An isoleucine on a helix of the target, a carrier domain-containing protein from Ruminococcus sp., sat at the heart of the binding site, flanked by greasy side chains and polar groups. Facing it was an 80-residue helical minibinder. All structures and binding outcomes described here came from computation, not from experiment.

Target sequence: MTKETIKARLREMLSEIVEMDVNTIGDDDNFFDDLAFTSITVIQLFVSCQEEYGISMQEDVNLKNEITLNTIADLVLEKIEKQDAAKTDDAPASSAE

Starting binder: SKMARELYNMQMYFYEEFKEEVKSKEPREVVRELDMILDDLPDVISKIKNEEERKIYEEFFELYKKLKELWEKKYEEESN

Folding the sequences together gives this model.
Amino acid sequence: MTKETIKARLREMLSEIVEMDVNTIGDDDNFFDDLAFTSITVIQLFVSCQEEYGISMQEDVNLKNEITLNTIADLVLEKIEKQDAAKTDDAPASSAE
Amino acid sequence: SKMARELYNMQMYFYEEFKEEVKSKEPREVVRELDMILDDLPDVISKIKNEEERKIYEEFFELYKKLKELWEKKYEEESN
Repeated sequence: MTKETIKARLREMLSEIVEMDVNTIGDDDNFFDDLAFTSITVIQLFVSCQEEYGISMQEDVNLKNEITLNTIADLVLEKIEKQDAAKTDDAPASSAE
Repeated sequence: SKMARELYNMQMYFYEEFKEEVKSKEPREVVRELDMILDDLPDVISKIKNEEERKIYEEFFELYKKLKELWEKKYEEESN
């Protein structure tokens, strides 16, 4: 799972939420200040991410001044990697036997 | 359900933050921002299949409508 794959998926989710060509959204466009999205759009996107990736995003709503495709993708990737690490914990470092 | 609880918490956070943020704004601007939120909610509500989640969106729709009524009164008072 890469940040670019997550951003592509975020655009697909947004295409079902907003009435615009999501390919025109810049990766660093602020959802509120640049795109005039409401908190309802952000909540819908967060809920979609929770359903898609099995993660919790409720504590991340406080990023309102930094909500972009890039910052959301970073957050989603971080949460997915933490989830995967929890499933594979106790693996020893490969450098020693 | 866990999804509904998290949805409610996110909705409450943004609602409370909105109420604090707009205190420094002109009533005309606040009403416009509330209109943007209120315009989004009916479409979202119509698409929600889970009844518990839909009721949460409906609850916040009513809260934002009441908040708009209060700010419309402020706008009218300032417009003479």

The binder's first helix laid Met10 and Phe14 against the target's Ile43 and Val61, while its second helix covered target Thr38, Ile40 and Gln44. Each trial mutated the parent, meaning the best design up to that point.

## Trial 1: positions 5, 13 and 21

The binder's first helix took Arg5 to Tyr, Tyr13 to Phe and Glu21 to Phe. Arg5 had grazed target Gln58, Tyr13 had rested on Val61 and Asn62, and Glu21 had no lasting contact.

The variant came out far behind in the prediction, with no reliable binding arrangement. Replacing two charged residues with aromatics may have unsettled the helix surface, but no single mutation could be blamed.

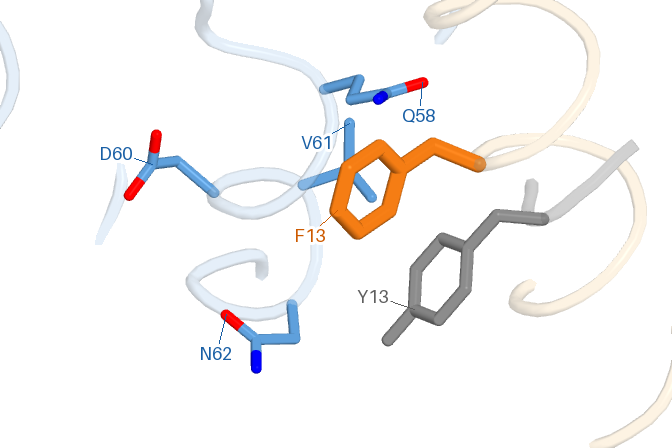
Tyr13 to Phe, overlaid on the parent's pose near target Val61 and Asn62, with the old side chain gray, the new one orange and target residues blue. The close-ups each come from a single predicted structure, whose polar contacts are dashed; the description keeps to bonds found in a majority of the models.

## Trial 2: positions 10, 17 and 44

Binder Met10 went to Ser, Glu17 to Trp and Val44 to Asp. Met10 had nestled among target Ile43, Phe46, Gln58 and Val61, Glu17 had brushed Lys64, and Val44 had leaned on Gln44.

The prediction put this design far behind and could not place it confidently. Serine is too short and polar to fill a methionine's hydrophobic seat, a plausible cause, although the other mutations may have contributed.

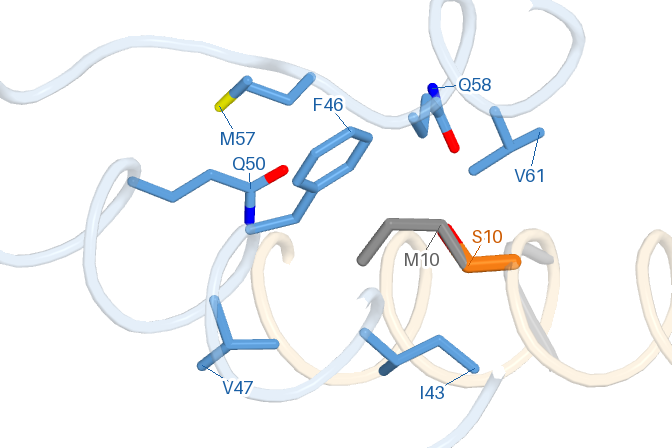
Met10 to Ser, overlaid on the parent's pose near target Ile43, Phe46, Gln58 and Val61.

## Trial 3: positions 13, 14 and 40

The binder mutations were Tyr13 to Glu, Phe14 to Leu and Asp40 to Phe. Tyr13 had touched target Val61 and Asn62, and Phe14 had covered Ser39, Val42, Ile43 and Val61. Asp40 had hydrogen-bonded to Thr38 beside Ile40.

This combination also fell far behind, without a dependable modelled complex. It shrank a central hydrophobic residue, removed a hydrogen-bonding group and put charge beside Val61, any of which could have hurt.

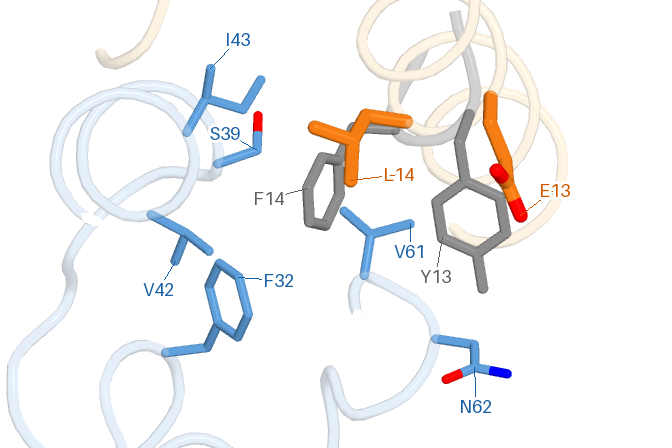
Phe14 to Leu and Tyr13 to Glu, overlaid on the parent's pose near target Val42, Ile43 and Val61.

## Trial 4: positions 11, 13 and 17

Binder Gln11 became Leu, Tyr13 became Ser and Glu17 became Gln. Gln11 had lain against target Ile43, Tyr13 against Val61 and Asn62, and Glu17 just within reach of Lys64.

The design came out ahead in the prediction and became the parent. Leu11 gave Ile43 a hydrophobic partner, and Ser13 still touched Val61. Gln17 hydrogen-bonded to the backbone of Val61 and Leu63 and contacted Asn62, while binder Phe14 now reached Leu63. A closer fit to this target loop probably outweighed the contacts lost at Gln50, Ser56 and Ile40.

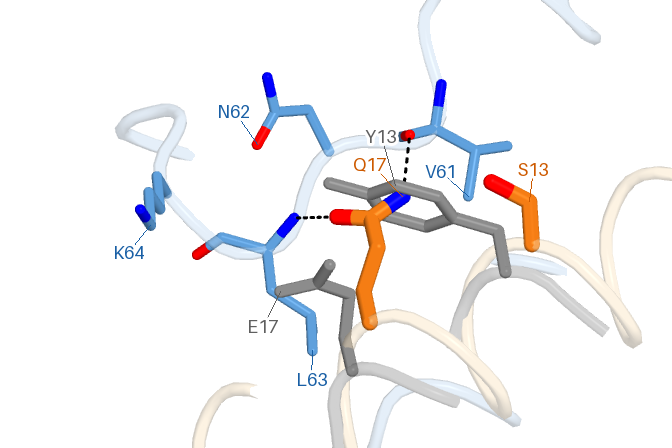
Glu17 to Gln and Tyr13 to Ser beside target Val61, Asn62, Leu63 and Lys64.

## Trial 5: positions 17, 28 and 36

Binder Gln17 reverted to Glu, alongside Arg28 to Glu and Met36 to Lys. Gln17 had held the backbone of target Val61 and Leu63, Met36 had covered Ala36 and Thr38, and Arg28 had no steady partner.

In the prediction the variant came out behind. Glu17 kept the bond to Leu63 but lost the one to Val61, as might be expected when a carboxylate, which only accepts hydrogen bonds, replaces an amide that also donates. Lys36 only skimmed Thr38, another possible cost, and Glu28 stayed clear of the target.

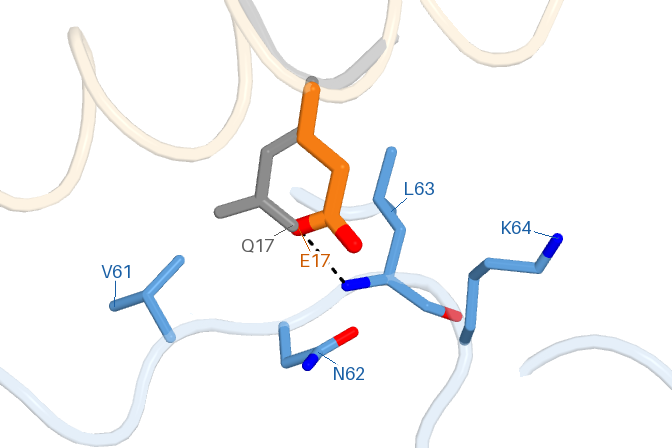
Gln17 to Glu beside target Val61, Asn62 and Leu63.

## Trial 6: positions 6, 17 and 44

The binder received Glu6 to Phe, Gln17 to Tyr and Val44 to His. Glu6 had bonded to target Gln50 and touched Gln58, Gln17 had made its backbone bonds, and Val44 had met Ile40 and Gln44.

Predicted binding landed far behind the parent's. Phe6 spread over Val47, Gln50, Met57 and Gln58 but could not keep the hydrogen bond. Tyr17 bonded only to Leu63, His44 kept valine's partners, and binder Ser13 and Phe14 both lost Val61. The bulkier residues may have shifted the helix off that loop.

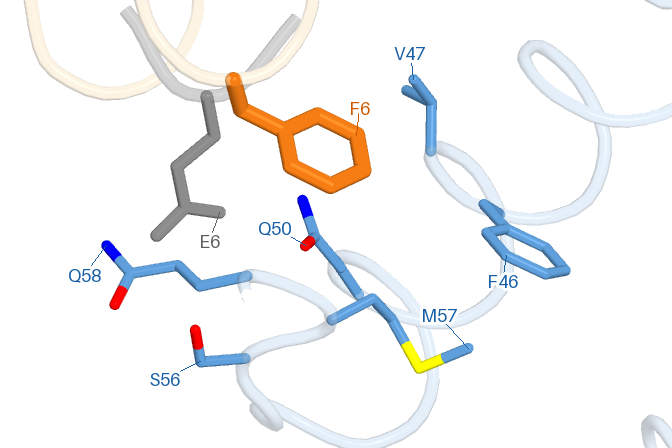
Glu6 to Phe among target Val47, Gln50, Met57 and Gln58.

## Trial 7: positions 3 and 40

Binder Met3 was changed to Gln and Asp40 to Ser. Met3 had lightly touched target Val47, Gln50 and Glu51, and Asp40 had hydrogen-bonded to Thr38.

The pair came out far behind in the prediction. Gln3 made no steady contact, Ser40 lost the bond, and binder Met36 slipped off Thr38. Since Met3 had touched so little, the shortened reach at position 40 was the likelier cause.

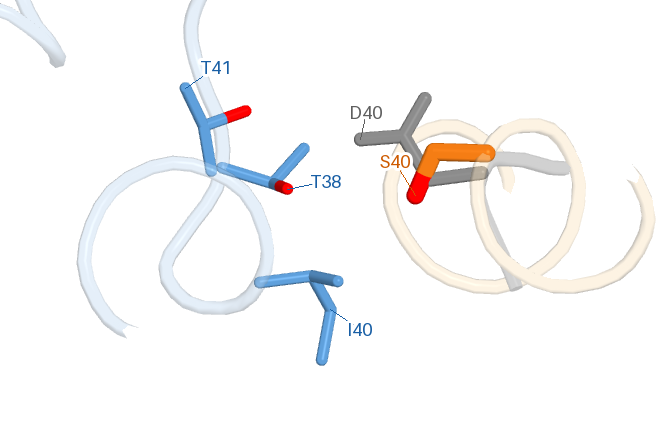
Asp40 to Ser near target Thr38, Ile40 and Thr41.

## Trial 8: positions 6 and 14

This trial paired binder Glu6 to Ser with Phe14 to Trp. Glu6 had engaged target Gln50 and Gln58, and Phe14 had contacted Ser39, Val42, Ile43, Val61 and Leu63.

The prediction had it about level, and the parent stayed. Ser6 preserved the Gln50 bond, suggesting that a charge was unnecessary there. Trp14 traded Val42 and Ile43 for Phe32 while keeping the rest, so a larger aromatic apparently fitted.

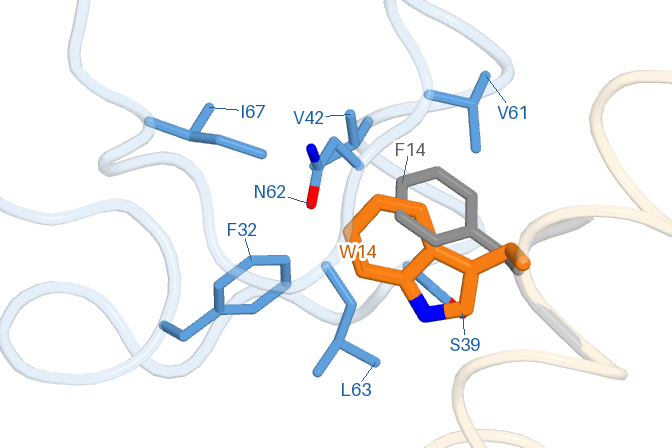
Phe14 to Trp among target Phe32, Ser39, Val61 and Leu63.

## Trial 9: positions 13 and 29

Binder Ser13, which touched target Val61, became Ala, and Glu29, which had no steady contact, became Lys.

Neither design pulled ahead in the prediction, so the parent was kept. Ala13 still met Val61, and Lys29 found no partner. The serine hydroxyl therefore seemed dispensable.

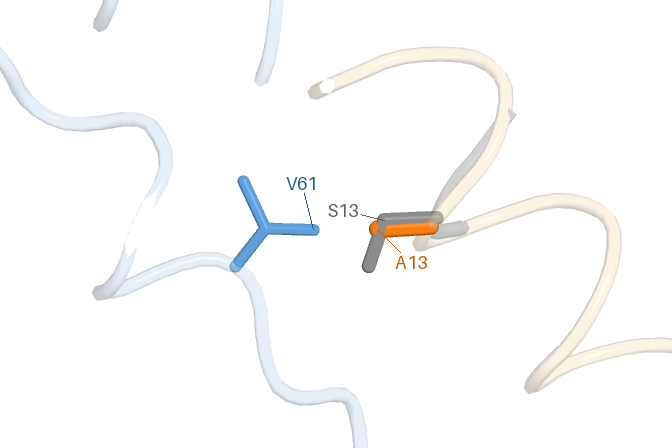
Ser13 to Ala next to target Val61.

## Trial 10: positions 12 and 48

Binder Met12 went to Lys in the first helix, and Ile48 to Thr in a loop. Neither had touched the target consistently.

This variant came out ahead in the prediction and took over as parent. The new residues also stayed off the target, but binder Glu6 regained its bond to Ser56 and Asp40 its contact with Ile40. More polar side chains may have suited the binder's surface, though the contacts did not reveal how the benefit arose.

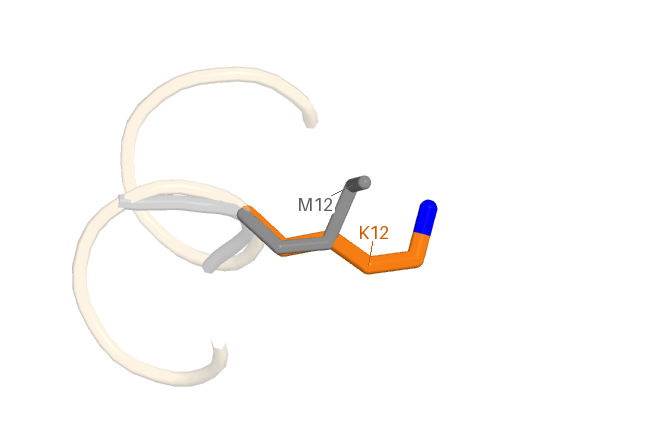
Met12 to Lys, with no target residue near enough to draw.

## Trial 11: positions 3, 14 and 44

Binder Met3 became His, Phe14 became Gln and Val44 became Phe. Met3 had grazed target Val47, Gln50 and Glu51, Phe14 had bridged Val42 and Ile43 to Val61 and Leu63, and Val44 had touched Gln44.

The result trailed far behind in the prediction. His3 bonded to Glu51 and Phe44 added Ile17 and Ile40, but Gln14 retained only Ser39 and Ile43. Binder Glu6 and Asn9 lost their bonds to Ser56 and Gln58, respectively. Gains at the edges apparently could not replace an aromatic at the center.

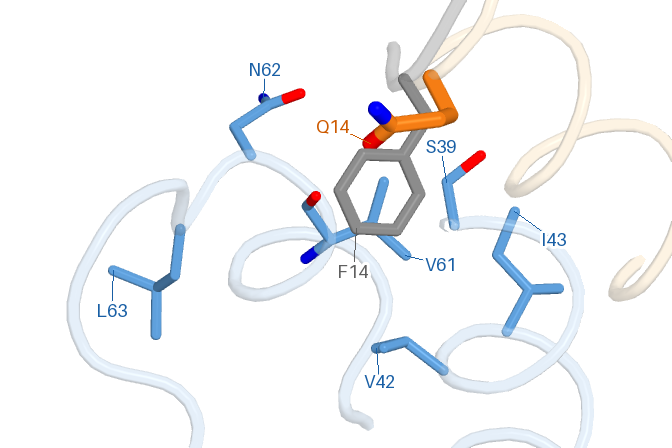
Phe14 to Gln near target Ser39, Ile43, Val61 and Leu63.

## Trial 12: positions 21, 41 and 44

The binder took Glu21 to Trp, Leu41 to Ile and Val44 to Leu. Glu21 had skimmed target Leu63 and Lys64, Leu41 had rested on Ile40, and Val44 on Gln44.

The prediction left this variant far behind. Ile41 and Leu44 kept the same partners, and Trp21 had none, so the contacts offered little explanation.

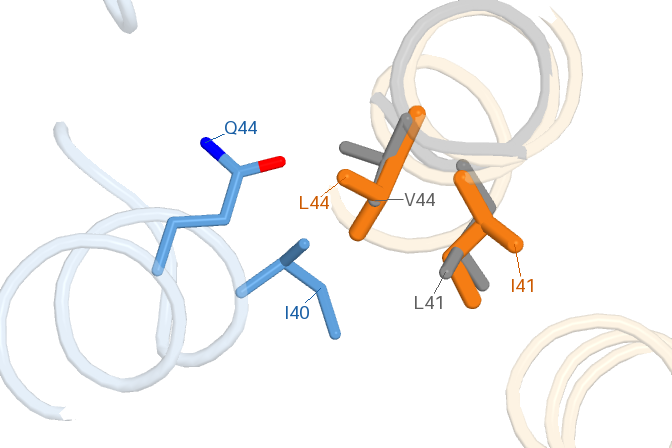
Val44 to Leu and Leu41 to Ile beside target Ile40 and Gln44.

## Trial 13: positions 7, 14 and 37

Binder Leu7 changed to Tyr, Phe14 to Ile and Ile37 to Ala. Leu7 had brushed target Ile43 and Val47, Phe14 had filled the patch around Val42, and Ile37 had covered Thr38 and Ile40.

Far behind was where the prediction placed it. Tyr7 lay against Ile43, Gln44 and Val47, but Ile14 missed Val42 and Ala37 lost touch with the target. Binder Glu6 also let go of Ser56 and Gln58. Trimming hydrophobic bulk on both helices probably cost more than the tyrosine added.

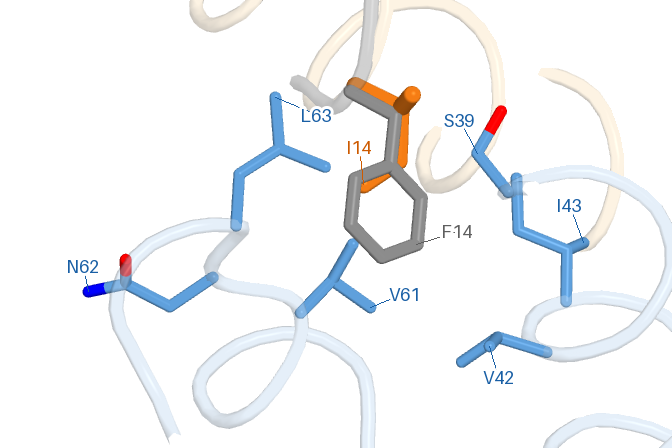
Phe14 to Ile near target Val42, Ile43, Val61 and Leu63.

## Trial 14: positions 37, 39 and 57

Binder Ile37 went to His, Asp39 to Ser and, on the third helix, Tyr57 to Trp. Ile37 had contacted target Thr38 and Ile40, Asp39 had no steady partner, and Tyr57 had just reached Ile43 and Gln44.

The variant came out roughly even in the prediction and was not adopted. His37 kept both contacts and bonded to target Ser39, while binder Ser39 remained unengaged. Trp57 settled against Ile40, Ile43 and Gln44. The larger rings seemed to be tolerated without a net benefit.

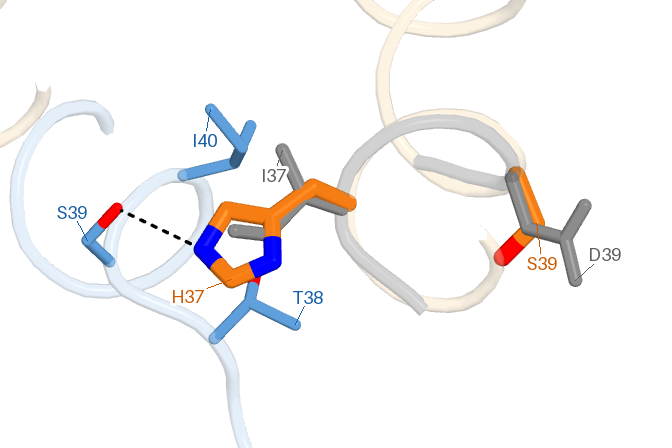
Ile37 to His and Asp39 to Ser near target Thr38, Ser39 and Ile40.

## Trial 15: positions 6, 13 and 41

Binder Glu6 became Tyr, Ser13 became Asp and Leu41 became Ile. Glu6 had bonded to target Gln50 and Ser56 and touched Gln58, Ser13 had met Val61, and Leu41 had met Ile40.

These mutations came out far behind in the prediction. Tyr6 touched only Gln50 and made no hydrogen bond, while Asp13 put a charge against hydrophobic Val61. Both were plausible costs, and Ile41, though still on Ile40, could not be ruled out.

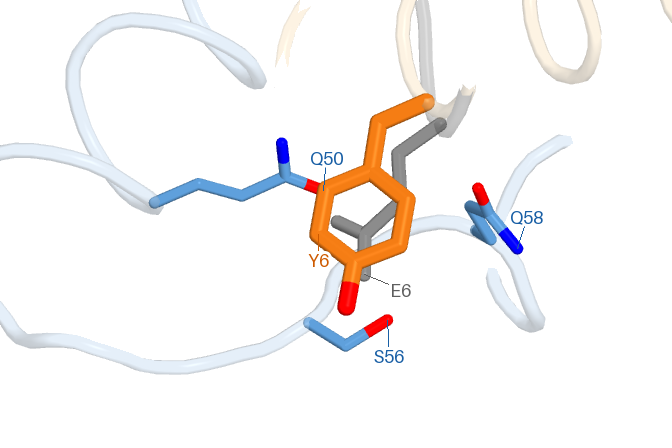
Glu6 to Tyr near target Gln50, Ser56 and Gln58.

## Trial 16: positions 18, 21 and 57

The binder mutations were Phe18 to Tyr, Glu21 to Asp and Tyr57 to Met. All three had made only glancing contacts with the target: Phe18 with Leu63, Glu21 with Leu63 and Lys64, and Tyr57 with Ile43 and Gln44.

The design dropped far behind in the prediction, and no trustworthy complex emerged. Such light contacts did not explain the loss, though the binder's own packing may have suffered.

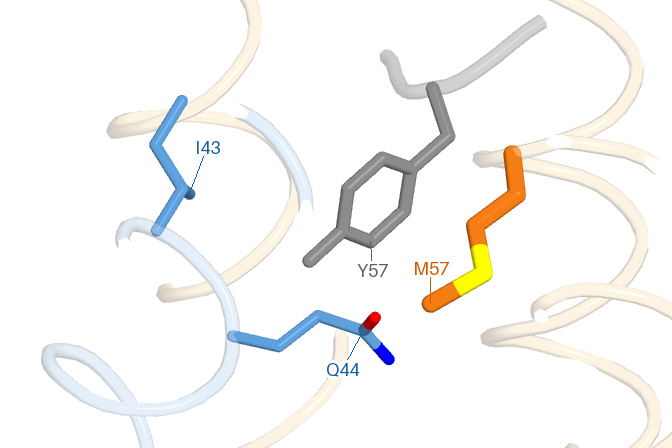
Tyr57 to Met near target Ile43 and Gln44.

## What the predictions favored

The best design was the one from trial 10, which came out far ahead of the start with a confidently predicted interface. It carried Gln11 to Leu, Met12 to Lys, Tyr13 to Ser, Glu17 to Gln and Ile48 to Thr.

Final binder: SKMARELYNMLKSFYEQFKEEVKSKEPREVVRELDMILDDLPDVISKTKNEEERKIYEEFFELYKKLKELWEKKYEEESN

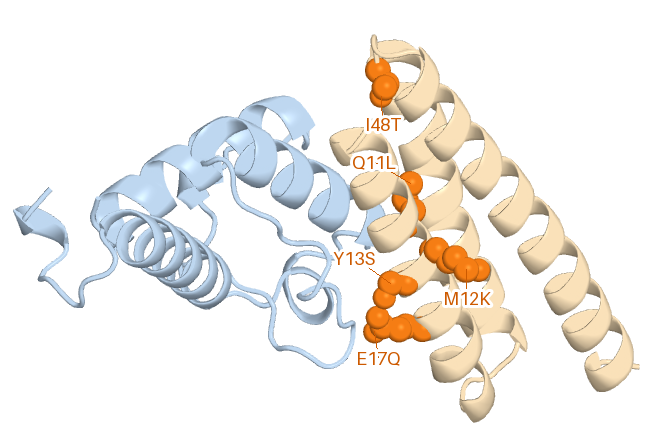
The final complex, with the target pale blue, the binder pale orange and side chains differing from the start as orange spheres.

The predictions favored a hydrophobic center, with binder Met10 and Leu11 on target Ile43 and a large aromatic at position 14 reaching Val61 and Leu63. Around it they favored a small, neutral residue at 13 and hydrogen-bonding side chains: Glu or Ser at 6 for Gln50, Asn9 for Gln58, Gln17 for the loop backbone and Asp40 for Thr38. On the second helix, the best design kept Met36, Ile37, Leu41 and Val44 over the target stretch from Ala36 to Gln44, with His tolerated at 37.

Mutations always came in groups, so individual preferences remained inferences. With that caution, the predictions argued against aromatics at binder position 6, serine at 10, acids at 13, non-aromatic residues at 14, and the replacements tried at 17 after glutamine and at 21, 40, 41 and 44. They favored preserving the central packing and its surrounding hydrogen bonds over adding contacts at the rim.